# Fitting an antibody to the MIB/HERC2 domain of mib1

This site mixes acids, lysines and aromatic rings across strands and loops, so a binder must cover greasy surface while compensating polar groups for the water they lose. The target was the MIB/HERC2 domain of the Xenopus laevis E3 ubiquitin-protein ligase mib1, and the binder was an antibody Fv. All structures and binding outcomes here were computed, not measured.

Target: SKKITARGIFAGARVVRGVDWQWEDQDGGNGRRGKVTEIQDWSASSPHSAAYVLWDNGAKNLYRVGFEGMSDLKCVQDA

Starting Fv: VH: EVQLVQSGAEVKKPGASVKVSCKASGYDFKAWMMYWVRQAPGQGLEWIGEITPIIGKANFNEKFKSRATLTVDTSTSTAYLELSSLRSEDTAVYYCARDSSLHYWGQGTLVTVSS VL: DIQMTQSPSSLSASVGDRVTITCKASQNIFEDLAWFQQKPGKAPKGLIRSAGSLASGVPSRFSGSGSGTDFTLTISSLQPEDFATYYCQQLYGLYDTFGQGTKVEIK

Predicted complex (target, then binder):
């Protein structure tokens, strides 16, 4: 089985910054895309609440996708 | 402007530990992952690990996992790499970099391990 | 771990030469590969991201190509400031890994 966050984010998902984004221009700017590489826990008490993203600009970071109800990311549909 | 300023060179004996600091400025320190890489003399680059400052979570190259510790102090915007049980093959320049895109690097810290 | 194999390990070239450096991954990394340059005594500098996207401020004589497991960095007309060591880096896996490096020297 594969890990899916409470927000429906999973490894391999294409994403853009979400409504709770607070991570400056790590993504290269609003609307720029990345790929989720792994679902992780933001904390021990909050399983499957975070996602590692490799942005198309090459940056990586860990983002909240369910931790404290936050949505740092949202999935995008292919055009 | 983004700056990463590392602590000065260190000379250590085998079996000792070293702690390298990397003081950041010009950006939101807690928001960006800090990346650590080393380069032995005449050799290529070797990833040590990364740390997510806002939660203090580190990931390591398996080679270093038992001997390396990554920490941050968000009040001083400083990241630290500590490497224990040093051996002569740990002689290298140690770099911090802001995230894996490799655009912003510290100046490097030479750690020499010799008996 | 994803192994990255660069070739050649070194080469000698003259100003104006076309230089090609290759990097092979031990498994499919799609386009998640970067190239960077390092001069002696200096920190590395990013050149190419996503296999073929030029970083800001990098001259157009640098280009990258490839996907999957086989990748190429090309310098179309070598300049004096291009004598350096070049590394590839895979960004697909959880643990980034680097190629061994290719030293480009004056012939």
């Amino acid at each position: 089985s594969k890990k899916i966050t409470a927000r429906g984010i999973f490894a391999g998902a294409r994403v853009v910054r979400g409504v709770d984004w607070q991570w400056e221009d790590q993504d290269g700017g609003n609307g720029r895309r990345g790929k989720v590489t792994e679902i992780q826990d933001w904390s021990a008490s909050s399983p499957h609440s975070a996602a590692y993203v490799l942005w198309d600009n090459g940056a990586k970071n860990l983002y909240r996708v369910g931790f404290e109800g936050m949505s740092d990311l949202k999935c995008v549909q292919d055009a | 402007e983004v700056q990463l300023v590392q602590s000065g060179a260190e000379v250590k004996k085998p079996g000792a530990s070293v702690k390298v600091s990397c003081k950041a400025s010009g950006y939101d320190f807690k928001a960006w992952m800090m990346y650590w890489v080393r380069q032995a003399p005449g050799q290529g680059l070797e990833w040590i690990g990364e740390i997510t400052p806002i939660i203090g979570k580190a990931n390591f190259n398996e080679k270093f996992k038992s001997r390396a510790t990554l920490t941050v102090d968000t009040s001083t915007s400083t990241a630290y790499l500590e490497l224990s049980s040093l051996r002569s093959e740990d002689t290298a320049v140690y770099y911090c970099a802001r995230d894996s895109s490799l655009h912003y690097w510290g100046q490097g810290t030479l750690v020499t391990v010799s008996s | 771990d994803i192994q990255m194999t660069q070739s050649p390990s070194s080469l000698s070239a003259s100003v104006g030469d076309r230089v090609t450096i290759t990097c092979k991954a031990s498994q499919n990394i799609f386009e998640d590969l970067a190239w960077f340059q390092q001069k002696p005594g200096k920190a590395p500098k990013g050149l190419i991201r996503s296999a073929g996207s030029l970083a800001s401020g990098v001259p157009s004589r640098f280009s990258g190509s490839g996907s999957g497991t086989d990748f190429t960095l090309t310098i179309s007309s070598l300049q004096p400031e291009d004598f350096a060591t070049y590394y590839c880096q895979q960004l697909y896996g959880l643990y980034d890994t680097f190629g061994q490096g290719t030293k480009v020297e004056i012939k």

Numbering runs sequentially along each chain. Binder residues are marked heavy or light, and the rest belong to the target. Each mutant was made from, and compared with, the best design so far, called the reference.

## Heavy Asp28→Thr

Computationally, the binder carrying heavy Asp28→Thr bound comparably to the reference, and the swap was not kept. The aspartate had lain against the similarly charged Glu24, whereas threonine hydrogen-bonded to it. That friendlier pairing brought no evident gain.

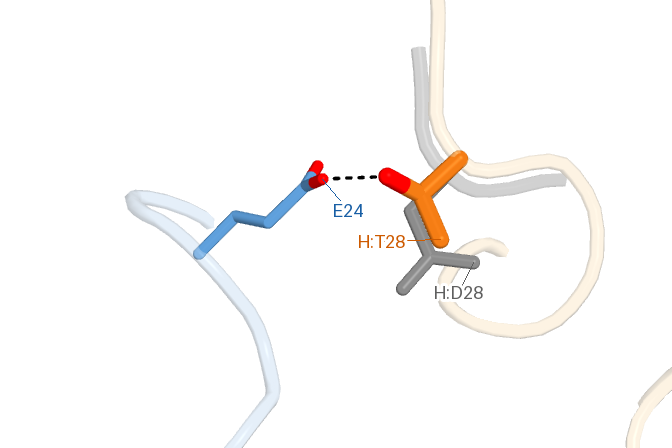
Heavy Asp28→Thr beside target Glu24, with the old side chain gray, the new one orange and the target blue. Throughout, dashed lines are the polar contacts of just the one model drawn; the text follows the consensus of the predictions, so the two can differ.

## Light Leu94→Ile

The sequence containing light Leu94→Ile was predicted to bind far more tightly and became the reference. In CDR-L3, leucine had touched Glu38, while isoleucine also reached Tyr52. Branching nearer the backbone probably fitted these strands better. Elsewhere, heavy Asp28 no longer held its charge close to Glu24.

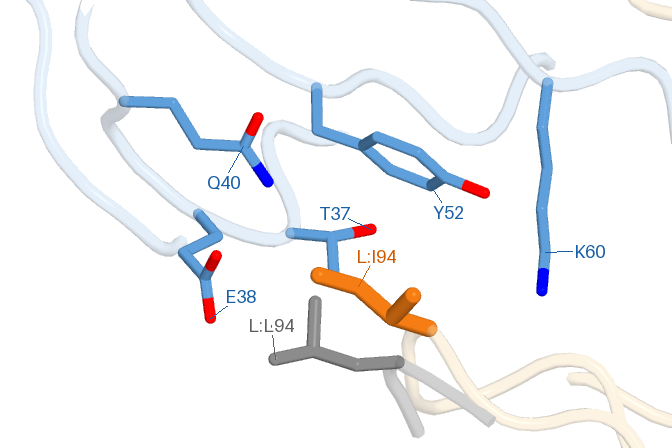
Light Leu94→Ile near target Glu38 and Tyr52.

## Heavy Trp32→Lys and Met33→Gln

Relative to the reference, heavy Trp32→Lys with Met33→Gln was expected to bind far worse. In CDR-H1, the tryptophan had hydrogen-bonded to Glu24 and covered Glu24 through Gln26, while the methionine met Tyr52, Lys60 and Asn61. The mutant could not be placed reliably, so lost nonpolar packing is only a plausible explanation.

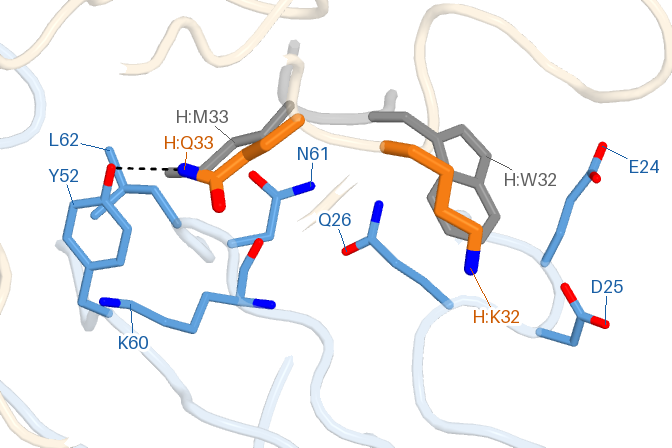
Heavy Trp32→Lys and Met33→Gln with target Glu24, Gln26, Tyr52 and Lys60.

## Heavy Ala31→Ile and Met33→Ile

The CDR-H1 pair heavy Ala31→Ile and Met33→Ile weakened predicted binding. Heavy Ile31 kept alanine's contact with Trp23 and its backbone hydrogen bonds to Gln26 and Asn61, and also reached Glu24. Heavy Ile33 held Tyr52 and Asn61 but lost Lys60, and heavy Asp28 again brought its charge near Glu24. Either change could have outweighed the added contact.

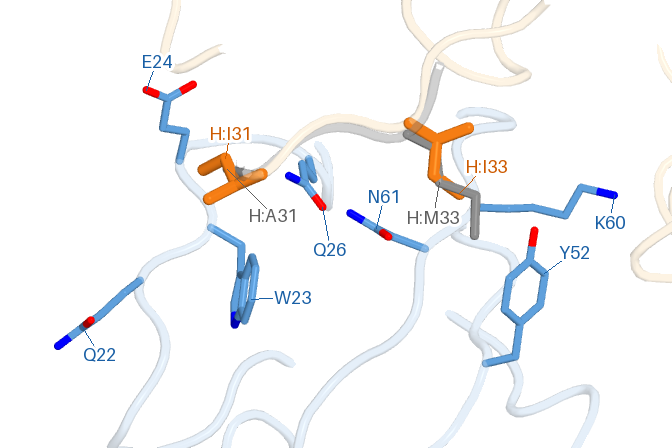
Heavy Ala31→Ile and Met33→Ile with target Trp23, Glu24, Tyr52 and Asn61.

## Heavy Asp28→Tyr and light Leu91→Tyr

When introduced together, heavy Asp28→Tyr and light Leu91→Tyr impaired modelled binding. Heavy Tyr28 still leaned on Glu24. Light Tyr91 kept leucine's contacts with Leu54 and Lys60 and added Gly58. However, heavy Trp32 lost its packing against Glu24 and Asp25, and heavy Ser100 its hydrogen bond to the Lys60 backbone, suggesting that the added bulk shifted the fit.

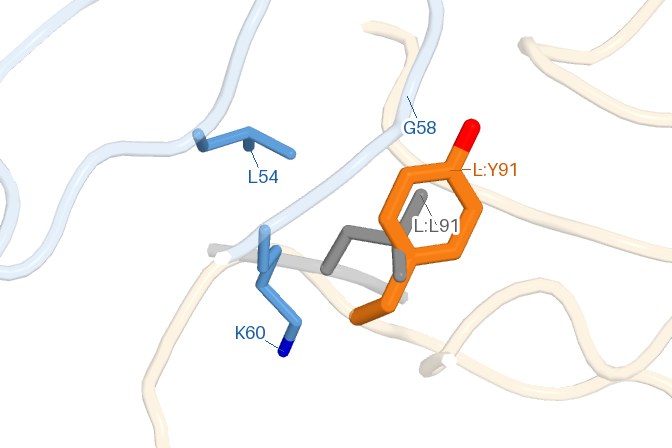
Light Leu91→Tyr beside target Leu54, Gly58 and Lys60.

## Heavy Asp99→Leu and light Asp96→Glu

For the mutant with heavy Asp99→Leu and light Asp96→Glu, predicted affinity declined. In CDR-H3, the aspartate had rested on Ala59, but leucine found no lasting partner. Light Glu96 preserved the salt bridge to Lys60, though its extra length may have disturbed the surroundings. Heavy Ser100 lost its bond to the Gly58 backbone, and heavy Trp32 some packing.

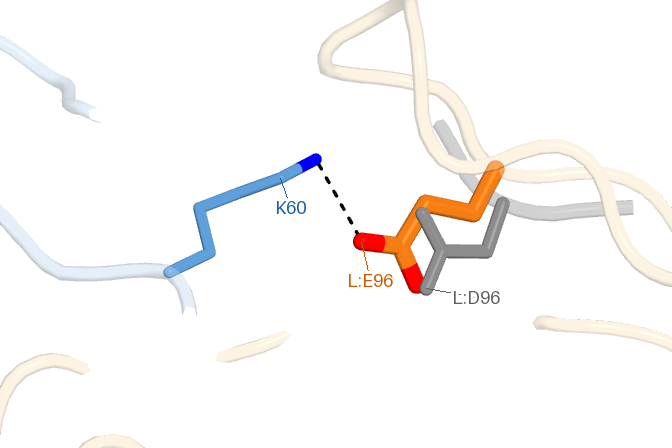
Light Asp96→Glu beside target Lys60.

## Heavy Asp99→Gly and light Ile94→Glu

Computationally, the binder carrying heavy Asp99→Gly and light Ile94→Glu compared very unfavorably with the reference. The old residues had touched Ala59 and the Glu38–Tyr52 patch, respectively, and no dependable binding geometry emerged for the mutant. Glycine may have loosened CDR-H3, and glutamate could have been repelled by Glu38.

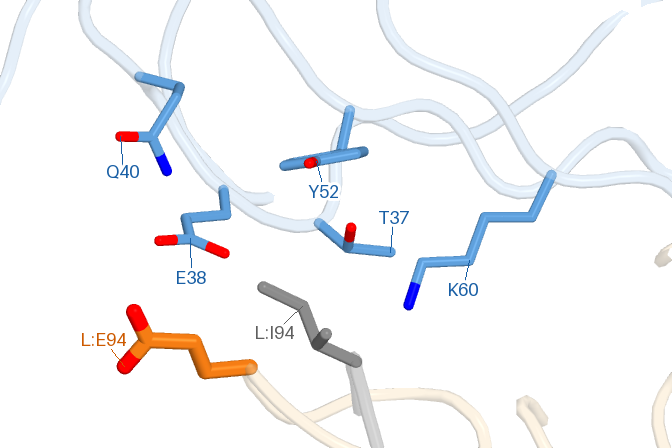
Light Ile94→Glu with target Thr37, Glu38 and Tyr52.

## Heavy Ser100→Val, light Leu91→Pro and light Asp96→Asn

The sequence containing heavy Ser100→Val, light Leu91→Pro and light Asp96→Asn was predicted to bind much more loosely. Valine touched Gly58 and Ala59 but lacked serine's hydroxyl for bonding to the Gly58 and Lys60 backbone. Proline kept only Leu54, and asparagine gave up the Lys60 salt bridge. All three swaps thus withdrew a polar partner from Lys60, and a new salt bridge from heavy Glu50 apparently could not compensate.

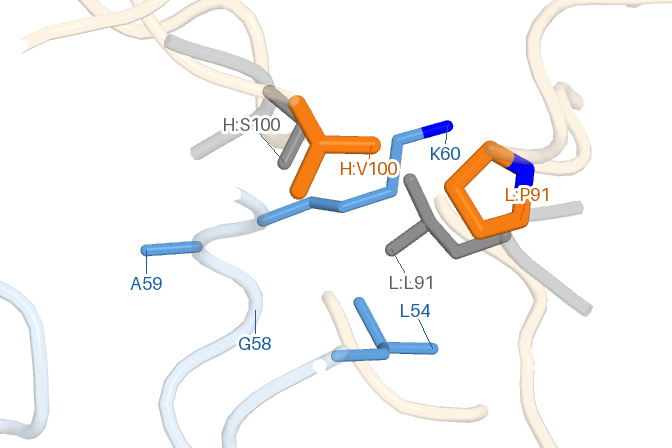
Heavy Ser100→Val and light Leu91→Pro around target Leu54, Gly58, Ala59 and Lys60.

## Heavy Ala31→Met, Trp32→Tyr and Ser101→Tyr

Spanning CDR-H1 and CDR-H3, heavy Ala31→Met, Trp32→Tyr and Ser101→Tyr greatly weakened modelled binding. Methionine added Gln22 and Glu24, heavy Tyr32 kept the Glu24 hydrogen bond but lost Asp25, and heavy Tyr101 extended from Gly58 to Asn57. Meanwhile heavy Ser100 let go of Lys60, perhaps displaced by its larger neighbor.

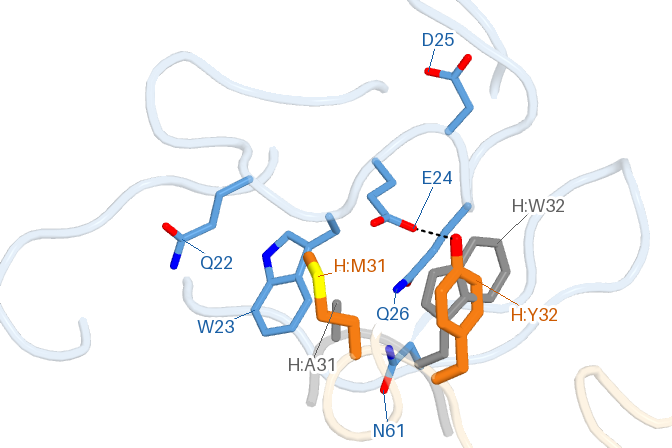
Heavy Ala31→Met and Trp32→Tyr along target Gln22 through Gln26.

## Heavy Ala31→Ile and Asp99→Gln

When introduced into this binder, heavy Ala31→Ile and Asp99→Gln improved predicted binding, and both were carried forward. Isoleucine again added Glu24. Where aspartate had only touched Ala59, glutamine also lay against Lys60 and hydrogen-bonded to the backbone of Gly58 and Lys60. Its longer, neutral side chain plausibly suited that stretch, although neither swap was tested alone.

Elsewhere, heavy Lys57 gained Leu62 and light Ile94 gained Thr37, while heavy Ser100 lost its Gly58 bond and heavy Trp32 some packing.

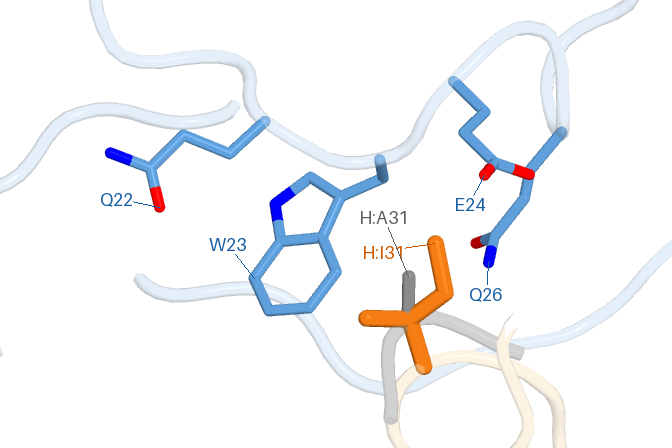
Heavy Ala31→Ile beside target Gln22, Trp23, Glu24 and Gln26.

## Heavy Trp32→Tyr

Relative to the reference, heavy Trp32→Tyr was expected to bind about the same, so tryptophan stayed. Tyrosine retained the Glu24 hydrogen bond and Gln26 contact, and added packing against Glu24. Either ring, each bearing a hydrogen-bond donor, seemed adequate.

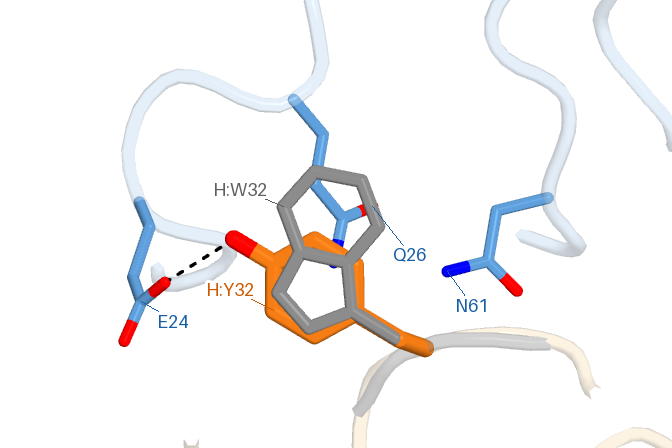
Heavy Trp32→Tyr with target Glu24, Gln26 and Asn61.

## Heavy Trp32→Thr and light Ser50→His

With heavy Trp32→Thr and light Ser50→His, computed affinity declined sharply. Threonine lost the Glu24 bond and only grazed Gln26 and Asn61, probably being too short to replace a ring. In CDR-L2, histidine rested against Asp56 without serine's hydrogen bond to that residue's backbone. Either loss could have mattered.

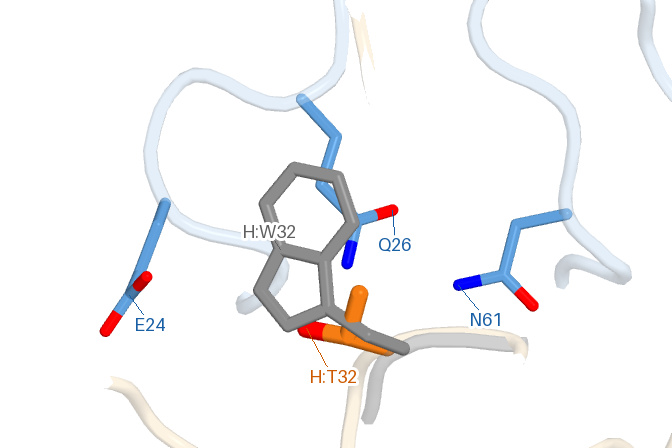
Heavy Trp32→Thr with target Glu24, Gln26 and Asn61.

## Heavy Ile54→Phe

Computationally, the binder carrying heavy Ile54→Phe bound much like the reference and was not retained. Both side chains sat against Trp23 and Trp42, so this CDR-H2 position appeared to gain nothing from an aromatic ring over an aliphatic group.

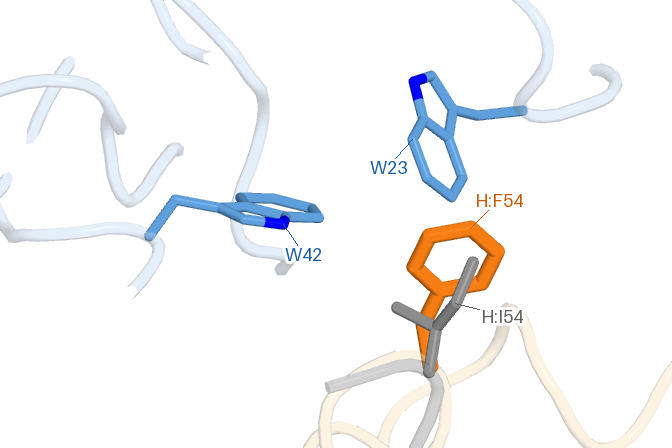
Heavy Ile54→Phe beside target Trp23 and Trp42.

## Heavy Asp28→Thr, Thr52→Ile and Ser101→Ala

The sequence containing heavy Asp28→Thr, Thr52→Ile and Ser101→Ala was predicted to bind more tightly and became the reference. Heavy Thr28 replaced a like-charge approach to Glu24 with a hydrogen bond. In CDR-H2, isoleucine settled onto Leu62, which threonine had only brushed, while heavy Ala101 kept serine's Gly58 contact. Heavy Met33 traded Asn61 for Lys60.

The hydrophobic contact with Leu62 is an attractive explanation, since heavy Asp28→Thr alone had been neutral, but that was in a different background and the credit cannot be divided.

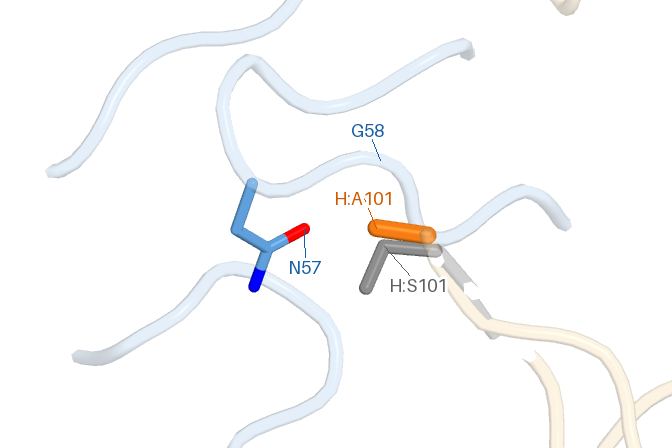
Heavy Ser101→Ala beside target Asn57 and Gly58.

## Heavy Trp32→Tyr in the updated reference

In this background, heavy Trp32→Tyr left predicted binding essentially as it was, and was not adopted. Tyrosine reproduced both the Glu24 hydrogen bond and the Gln26 contact, supporting the idea that the two rings were interchangeable.

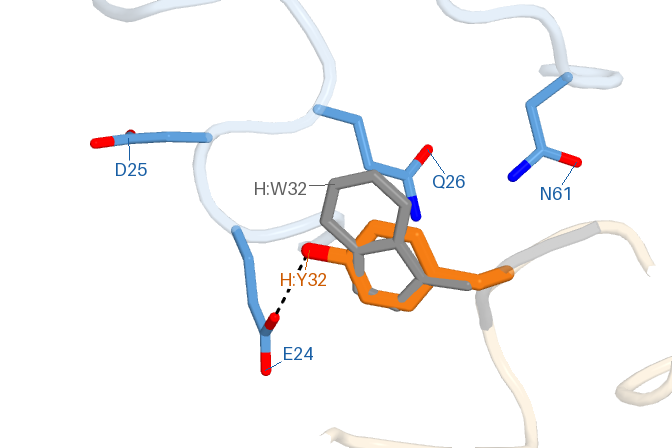
Heavy Trp32→Tyr near target Glu24, Asp25 and Gln26.

## Heavy Trp32→Tyr, Ile52→Pro and Lys57→Pro

When introduced together, heavy Trp32→Tyr, Ile52→Pro and Lys57→Pro severely impaired modelled binding. Tyrosine kept tryptophan's contacts and had been neutral alone, which pointed to the prolines. Both replaced residues had pressed against Leu62. Heavy Pro52 merely skimmed Tyr52 and Leu62, and heavy Pro57 made no persistent contact. Their constrained backbones may also have distorted CDR-H2.

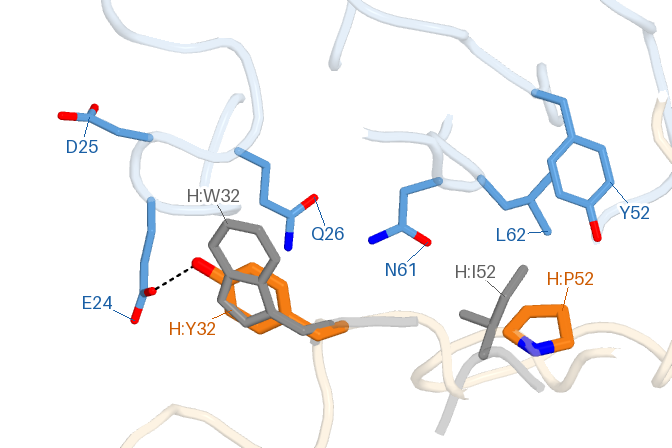
Heavy Trp32→Tyr and Ile52→Pro with target Glu24, Gln26, Tyr52 and Leu62.

## Heavy Trp32→Tyr and Met33→Ile

For the mutant with heavy Trp32→Tyr and Met33→Ile, predicted affinity held steady, and the reference stood. Tyrosine maintained the Glu24 bond and Gln26 contact. Isoleucine kept methionine's contacts with Tyr52 and Lys60 and added Asn61. Holding Lys60, which the earlier heavy Ile33 mutant had lost, may explain the tolerance.

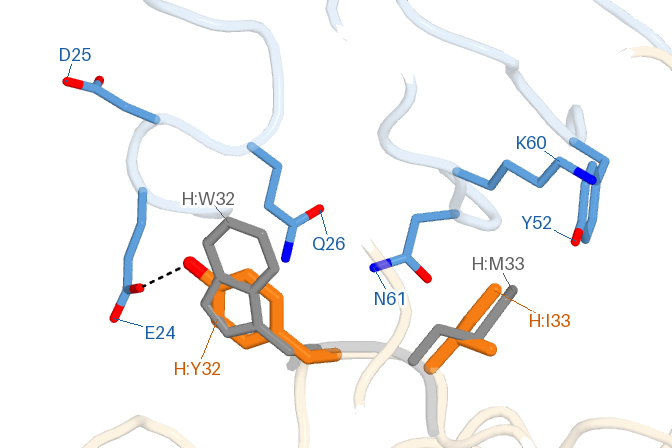
Heavy Trp32→Tyr and Met33→Ile with target Glu24, Tyr52, Lys60 and Asn61.

## What this target wants from a binder

The best design combined light Leu94→Ile with heavy Asp28→Thr, Ala31→Ile, Thr52→Ile, Asp99→Gln and Ser101→Ala. It was predicted to bind far better than the start, with a confidently modelled interface.

Final Fv: VH: EVQLVQSGAEVKKPGASVKVSCKASGYTFKIWMMYWVRQAPGQGLEWIGEIIPIIGKANFNEKFKSRATLTVDTSTSTAYLELSSLRSEDTAVYYCARQSALHYWGQGTLVTVSS VL: DIQMTQSPSSLSASVGDRVTITCKASQNIFEDLAWFQQKPGKAPKGLIRSAGSLASGVPSRFSGSGSGTDFTLTISSLQPEDFATYYCQQLYGIYDTFGQGTKVEIK

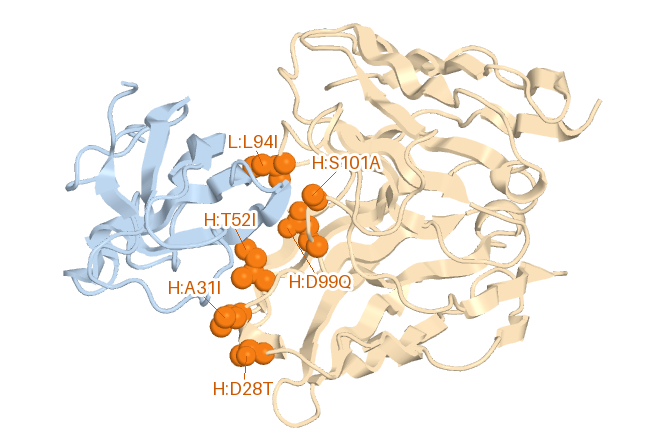
The final complex, with the target pale blue, the binder pale orange and side chains that differ from the start as orange spheres.

The predictions favored surrounding target Lys60 with polar partners: a salt bridge from light Asp96, backbone hydrogen bonds from light Leu91 and Gly93, and heavy Gln99 bonding to the Gly58 and Lys60 backbone. Nearby they favored well-fitted nonpolar side chains, most clearly light Ile94 against Thr37, Glu38 and Tyr52, the only gain traced to a single swap. The best design also placed heavy Ile52 on Leu62, heavy Ile31, Ile54 and Ile55 over the target's Trp23 and Trp42, and heavy Met33 and Glu50 against Tyr52. At Glu24, the predictions favored an aromatic hydrogen-bond donor in heavy position 32, either tryptophan or tyrosine.

They argued against an acid at light 94, lysine or threonine at heavy 32, prolines at heavy 52 and 57, tyrosine at light 91 or heavy 101, and stripping Lys60 of its partners. Each of those warnings came from combined swaps, so none was pinned to one residue.